Designing a minibinder against a CHC2 zinc finger protein

The starting design is a helical minibinder of 71 residues, set against a CHC2 zinc finger domain-containing protein from Negativicutes. All structures and binding effects described here are computed, and none has been measured.

Target sequence: MRDPRMEAFVQQVRAGTDILAVVQSYVSLKRKGNRYWGCCPFHSEKTASFSVVPSEGFFYCFGCHAGGDAFKFLSLIEHITPFEAILRQAEQLGIERPARKRDAQVHI

Starting binder: SKKDRKEAKRLVKEVERILAILMKDEEGEKEYYKKLMKTYKKAKKLLNESEIDELRNAMLPYLKYRFILRQ

A model of the two together, with the target as the first chain:
């Protein structure tokens, strides 16, 4: 069951997360209009088919079809869960996780 | 070749038709997504770099919907 406070927290972290800055830590990107392009870090290919659309918070690779938001990108590149990626971004942004009396229980 | 250019135009129109179907979020979405990608791969082989960019730009709104909004 999803907690409204947790949903608000996730949205706050998402709003504060710059997918372009996140991806550029791992991938060289070149600007082309309102998009950025580079070689996909998740598979090998000869052409730049990996795209970031910063205004939409979205990446997609036309070569291997990986796609999603910044948290999905982090989950793939760091081999962590998307929730773990959210927590790491929250820490970097100084956004506090909601206090939950049941955080130590298996009801998440 | 003129045959290749005619085929490229046909494939681009087919991608656009499939995208219109997918954006309505009707039954058979998985099969139409597979068809979209197969058609895109065929079109890519016959298009120049600028045309590939235009085709990719047309596909991105659906791809955002599929991978971000439908989650």
């Amino acid at each position: 069951m999803r907690d409204p406070r947790m949903e608000a927290f996730v949205q706050q972290v998402r709003a504060g997360t710059d997918i372009l800055a996140v991806v550029q830590s791992y991938v060289s990107l070149k600007r082309k209009g309102n998009r950025y392009w580079g070689c996909c870090p998740f598979h090998s290919e000869k052409t730049a088919s990996f795209s970031v659309v910063p205004s939409e918070g979205f990446f997609y690779c036309f070569g291997c079809h990986a796609g999603g938001d910044a948290f999905k990108f982090l989950s793939l590149i760091e081999h962590i869960t998307p929730f773990e990626a959210i927590l790491r971004q929250a820490e970097q942004l100084g956004i506090e996780r909601p206090a939950r009396k049941r955080d130590a229980q298996v009801h998440i | 070749s003129k045959k290749d250019r005619k085929e490229a135009k046909r494939l681009v129109k087919e991608v656009e038709r499939i995208l219109a179907i997918l954006m309505k979020d009707e039954e058979g979405e998985k099969e139409y997504y597979k068809k979209l990608m197969k058609t895109y791969k065929k079109a890519k082989k016959l298009l120049n770099e600028s045309e590939i960019d235009e085709l990719r730009n047309a596909m991105l709104p659906y791809l955002k919907y599929r991978f971000i909004l439908r989650q």

The binder's third helix lies across the target's strands and an adjoining loop. At one end, binder Asp53 forms a salt bridge with target Lys32, and binder Asn57 hydrogen-bonds to target Arg35. In the middle, binder Arg56, Met59, Leu60 and Leu63 cover an aromatic patch made of target Trp37, Phe58, Tyr60 and Phe62. Further along, binder Lys64 pairs with target Glu56, while binder Phe67 and Ile68 reach the stretch from target Gly67 to Asp69. From the second helix, binder Tyr33, Met37 and Tyr40 meet target Tyr60, His65 and Phe62, respectively.

Each design makes one or two swaps in the template, meaning the best binder so far, and is compared with it.

Design 1. Y40I/K41R comes out behind in the prediction. In the template, binder Tyr40 rests against target Phe62, and binder Lys41 has no lasting contact. The variant cannot be placed reliably on the target. A β-branched isoleucine may fit poorly beside the phenylalanine, but the two swaps cannot be separated.

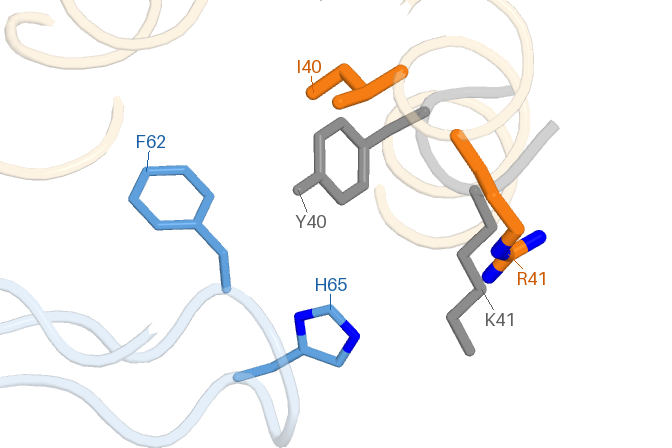
Y40I/K41R near target Phe62 and His65, with old side chains in gray, new ones in orange and target residues in blue. The close-ups each come from a single predicted structure, whose polar contacts are dashed; only those that persist from model to model count as bonds in the text.

Design 2. K64Y/I68P is computed to be unfavorable, and its position on the target is uncertain. Binder Lys64 had touched target Phe58 and paired with Glu56, while binder Ile68 lay against target Phe58, Gly68 and Asp69. Tyrosine removes the charge, and proline lacks the backbone NH that a helix needs. Either change could unsettle this end of the interface.

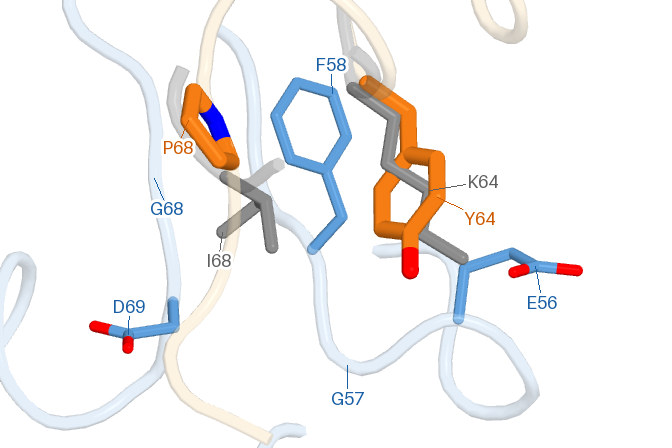
K64Y/I68P beside target Glu56, Phe58, Gly68 and Asp69.

Design 3. K41T/L60Y ranks about level with the template, which is kept. Binder position 41 stays out of steady contact. The binder's new tyrosine keeps the leucine's contacts with target Arg35, Phe58 and Phe62, reaches Val53, and hydrogen-bonds to Arg35 and Ser51. Binder Lys64, however, loses touch with target Phe58. A ring fits here, but the extra bonds bring no net predicted gain.

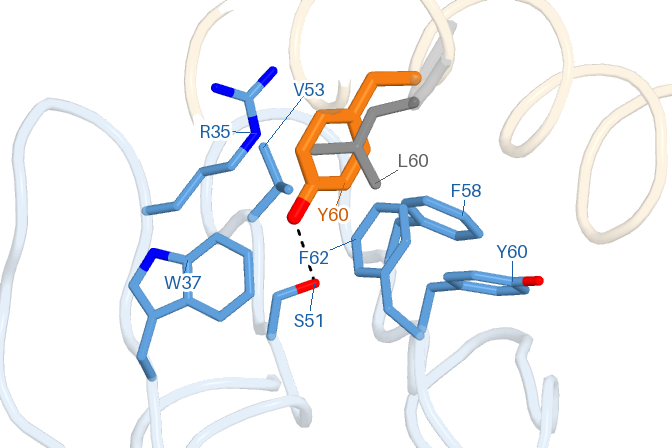
L60Y among target Arg35, Ser51, Val53, Phe58 and Phe62.

Design 4. M59L/L60Y is a poorer predicted binder. Binder Met59 sat against target Phe62, which the shorter, branched leucine only grazes. The tyrosine at binder position 60 now meets just target Val53 and Phe58, without the hydrogen bonds of design 3. Packing also lapses between binder Asp53 and target Lys32, and between binder Lys64 and target Phe58. Since L60Y was tolerated with another partner, suspicion falls on M59L or on the combination.

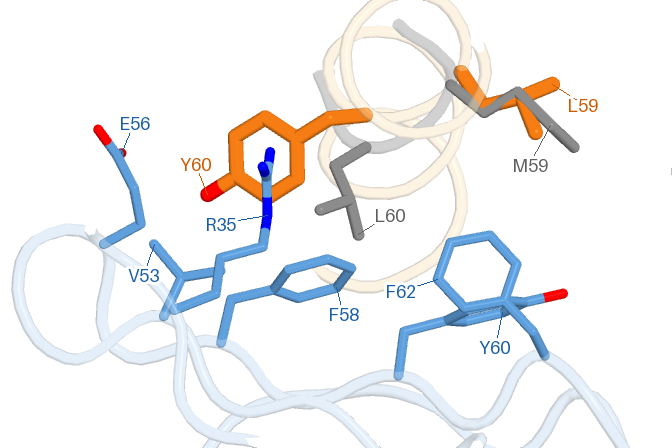
M59L/L60Y with target Arg35, Val53, Phe58 and Phe62.

Design 5. K41T/N57Q is predicted to be harmless but no help, so the template stays. Binder Gln57 lies against target Arg35 and hydrogen-bonds to it, just as the asparagine did, and binder Thr41 has no steady partner. The flexible arginine seems to accept an amide of either length.

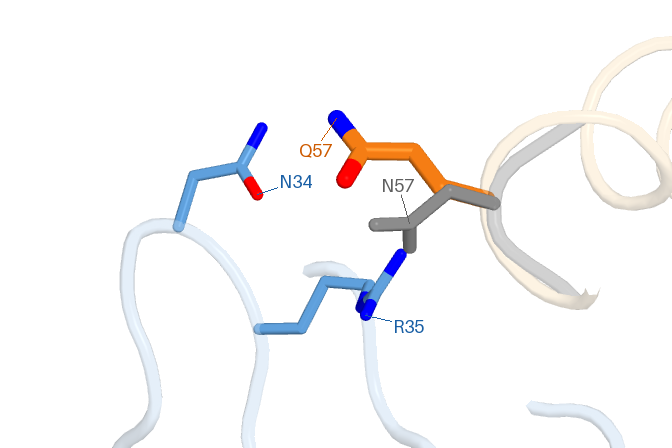
N57Q next to target Asn34 and Arg35.

Design 6. M37Q/F67Y ranks higher and becomes the template. Binder Gln37 keeps the methionine's contact with target His65 and adds a hydrogen bond to target Tyr60. Binder Tyr67 lies on target Tyr60 and Gly67 as the phenylalanine did, and gains a hydrogen bond to the backbone of His65. A salt bridge also appears between binder Asp53 and target Arg35. Both swaps add a polar group while preserving packing, and either or both may account for the gain.

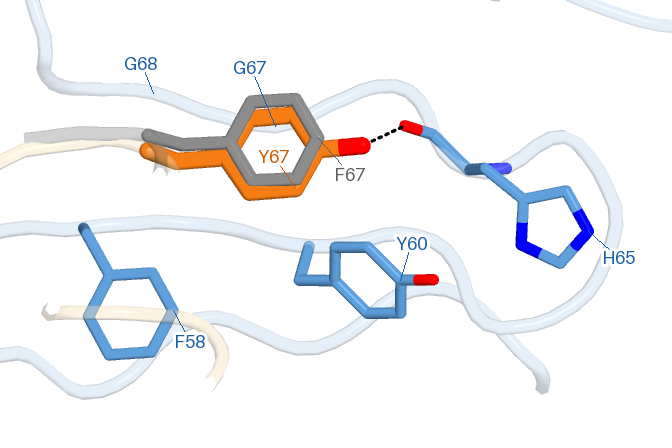
F67Y with target Tyr60, His65 and Gly67.

Design 7. Y33M/Y67F comes out behind in the prediction. Binder Tyr33 by now only brushes target Tyr60 and His65, and methionine only brushes Tyr60. Binder Phe67 lies against target Tyr60, Gly67 and Gly68, but has no hydroxyl for the His65 backbone. Three contacts fade elsewhere: binder Asp53 packing with target Lys32, binder Leu60 with target Phe62, and binder Ile68 with target Gly68. The missing hydrogen bond is a plausible cause, though it is not tested alone.

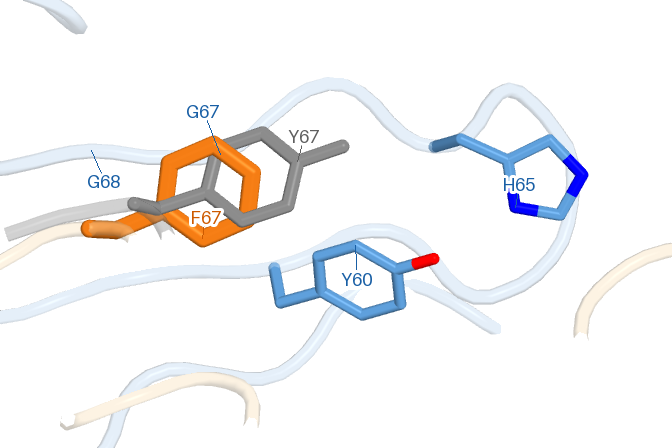
Y67F with target Tyr60, His65, Gly67 and Gly68.

Design 8. K64A is computed to be favorable and is carried forward. Binder Ala64 still touches target Glu56 and Phe58, but gives up the lysine's salt bridge to Glu56. The bridge from binder Asp53 to target Arg35 goes too. In return, binder Leu60 reaches target Trp37 and binder Tyr67 reaches target Phe58. A small, helix-favoring residue probably lets its neighbors settle onto the aromatic patch, and exposed salt bridges often contribute little because water competes for the charges.

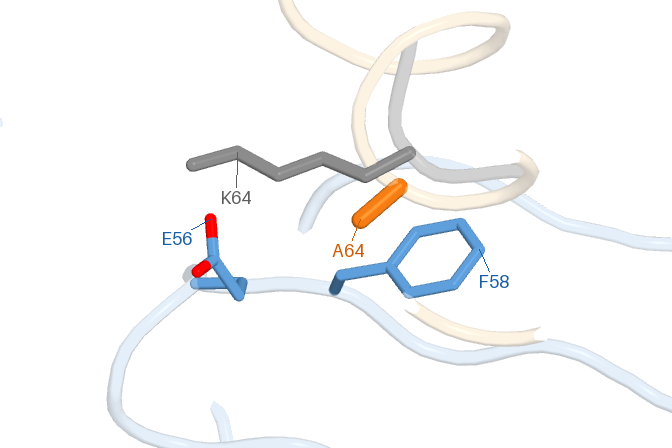
K64A facing target Glu56 and Phe58.

Design 9. Y40E makes little difference to the prediction and is not adopted. Binder Glu40 leans on target Phe62 as the tyrosine did, presumably through its methylene groups, and binder Gln37 picks up contact with target His65 again. This position apparently does not need a ring.

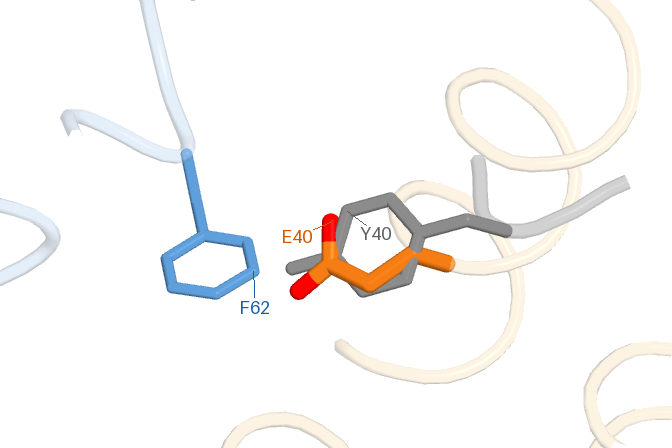
Y40E beside target Phe62.

Design 10. L63Q is predicted to be very harmful. Binder Leu63 sits among target Phe58, Tyr60 and Phe62, whereas glutamine holds only the first two. One helical turn away, binder Tyr67 loses both its packing on target Tyr60 and its bond to the His65 backbone. An amide is costly to bury among aromatic rings, which likely explains why a swap of similar size does so much damage.

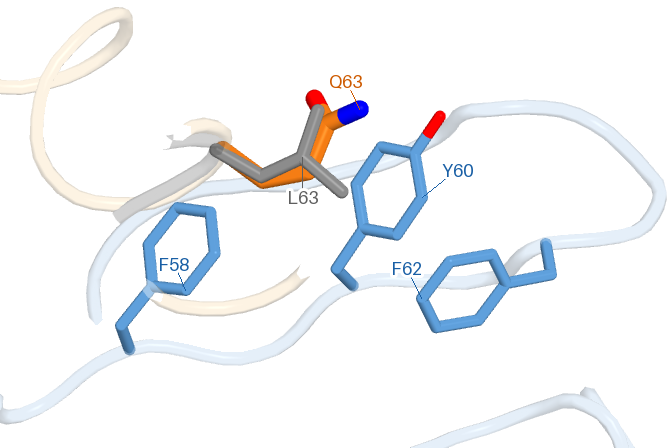
L63Q among target Phe58, Tyr60 and Phe62.

Design 11. M59A ranks far lower, and no dependable binding arrangement emerges. Target Phe62 is the only steady partner of binder Met59, and alanine is probably too short to cover it. Together with design 4, this suggests that the methionine's reach matters.

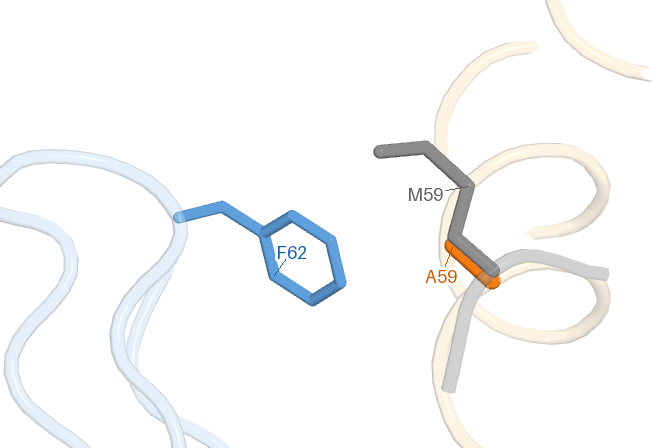
M59A opposite target Phe62.

Design 12. A64P/Y67F is a much poorer predicted binder, with no trustworthy placement on the target. In the template, binder Ala64 touches target Glu56 and Phe58, and binder Tyr67 touches target Phe58, Tyr60 and Gly67 while bonding to the His65 backbone. Phenylalanine cannot make that bond, and proline may distort the helix that presents both residues. Their shares of the loss are unknown.

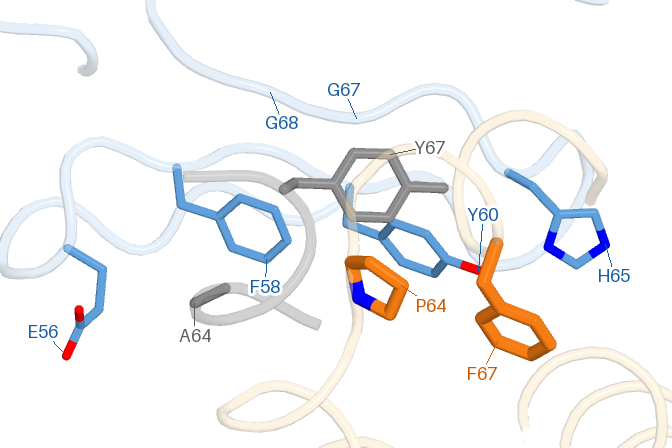
A64P/Y67F laid onto the earlier design's pose, with target Glu56, Phe58, Tyr60 and His65.

Design 13. Y40E/Y65E is computed to be unfavorable. As in design 9, binder Glu40 stays on target Phe62 and binder Gln37 gains contact with target His65. Because Y40E alone was neutral, the drop points to Y65E. Neither residue at binder position 65 steadily touches the target, so the contacts do not explain it. The tyrosine may support the binder's own fold.

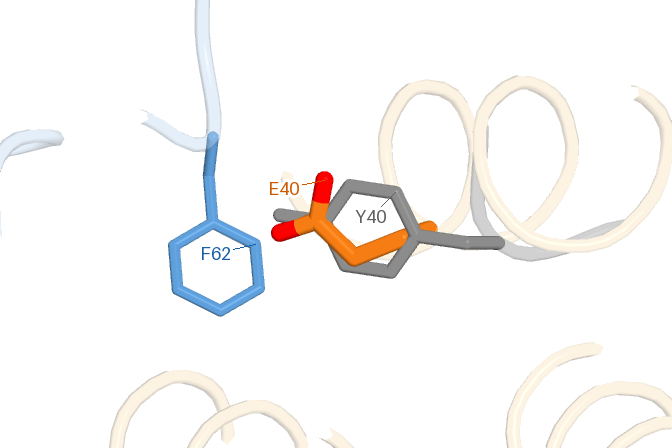
Y40E by target Phe62.

Design 14. With M59Y, the binder ranks lower. Binder Tyr59 still meets target Phe62, but neighboring binder Leu60 comes away from target Trp37 and Phe62. Binder Gln37 loses its hydrogen bond to target Tyr60, while gaining contact with His65. The rigid ring seems to preserve its own contact at the expense of the surrounding fit.

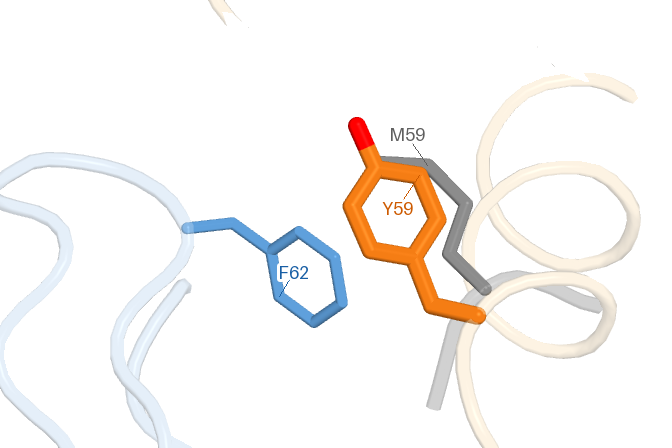
M59Y against target Phe62.

Design 15. V15I/Y65E comes out far behind in the prediction. Neither binder position has a steady target contact before or after. Binder Gln37 again trades its bond to target Tyr60 for contact with His65, which seems too little to explain so large a drop. Disturbed packing within the binder is possible, and this is the second loss involving Y65E.

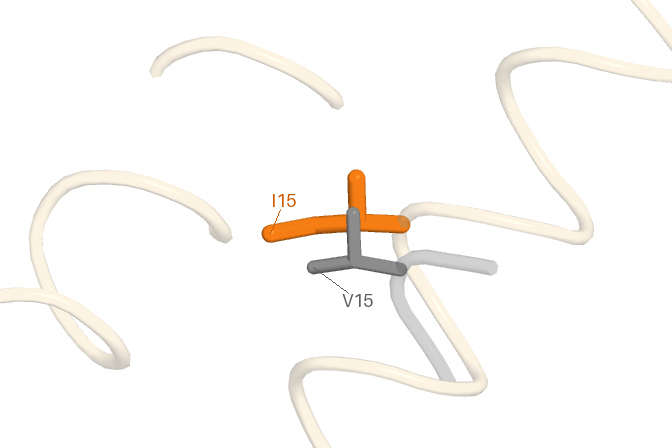
V15I, with no target residue close enough to be drawn.

Design 16. Y33M/Y40E is a better predicted binder and becomes the template. Binder Met33 only skims target Tyr60, like the tyrosine before it, and binder Glu40 keeps the contact with target Phe62. Binder Gln37 gains packing on target His65, and binder Lys44 forms a new hydrogen bond to target Thr47. Since Y40E alone changed little, Y33M appears to help, at least in its company, perhaps by letting the second helix shift. This also makes Y67F the likelier cause of the loss in design 7.

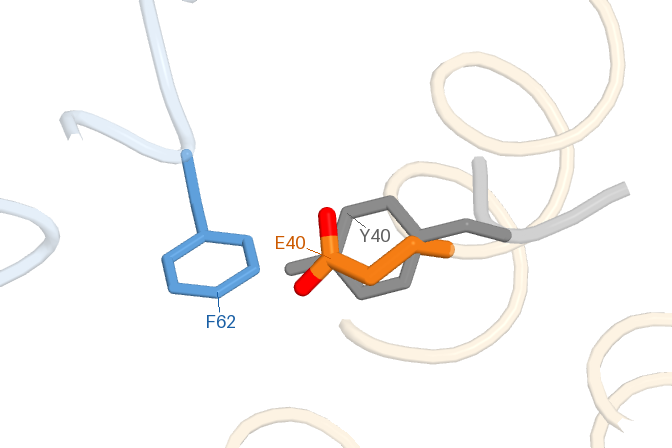
Y40E alongside target Phe62.

Design 17. L60P is computed to be strongly unfavorable, leaving the binder without a credible position on the target. Binder Leu60 spans target Arg35, Trp37, Val53 and Phe62. Proline would both shrink that central contact and disrupt the helix backbone, neither of which the tyrosine of design 3 would be expected to do.

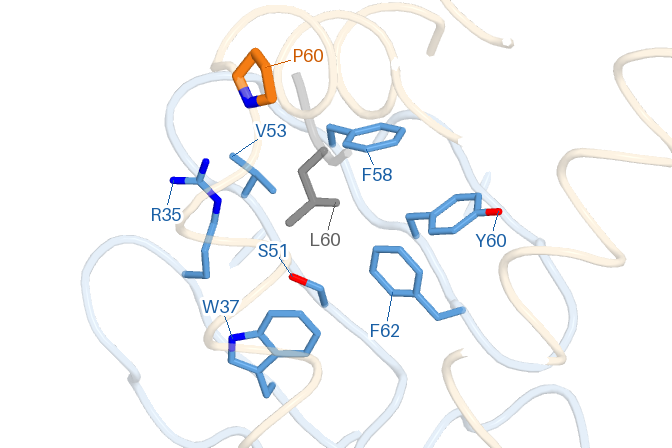
L60P laid onto the earlier design's pose, with target Arg35, Trp37, Val53 and Phe62.

The best binder overall is design 16, which carries Y33M/M37Q/Y40E/K64A/F67Y relative to the start. It ranks far above the starting design, and its interface is predicted with confidence.

Final binder: SKKDRKEAKRLVKEVERILAILMKDEEGEKEYMKKLQKTEKKAKKLLNESEIDELRNAMLPYLAYRYILRQ

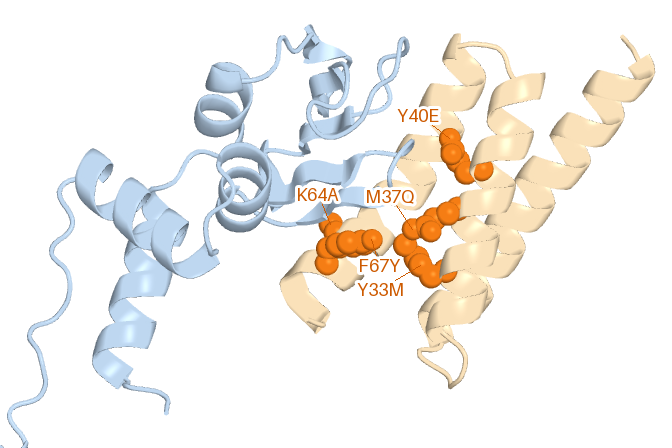
The final complex, with the target in pale blue, the binder in pale orange and side chains that differ from the start as orange spheres.

For this target, the predictions favor an unbroken helix laying nonpolar side chains over target Trp37, Phe58, Tyr60 and Phe62. Binder position 59 does best with flexible methionine, position 60 with leucine (tyrosine can be tolerated), and position 63 with leucine rather than a polar amide. A small alanine at binder position 64 is preferred to a lysine pairing with target Glu56. Tyrosine at binder position 67 combines ring packing with a bond to the target's His65 backbone, while binder Arg56 and Ile68 extend the packing at either end.

Around that center, the favored design has polar contacts: binder Gln37 with target Tyr60, binder Lys44 with target Thr47, and binder Glu49 and Asp53 with target Lys32. Methionine at binder position 33 and glutamate at 40 are favored as a pair. The predictions argue against proline in the third helix, shortening or enlarging binder Met59, making binder Leu63 polar and removing the hydroxyl of binder Tyr67. They also disfavor glutamate in place of binder Tyr65, even though that residue has no steady contact with the target.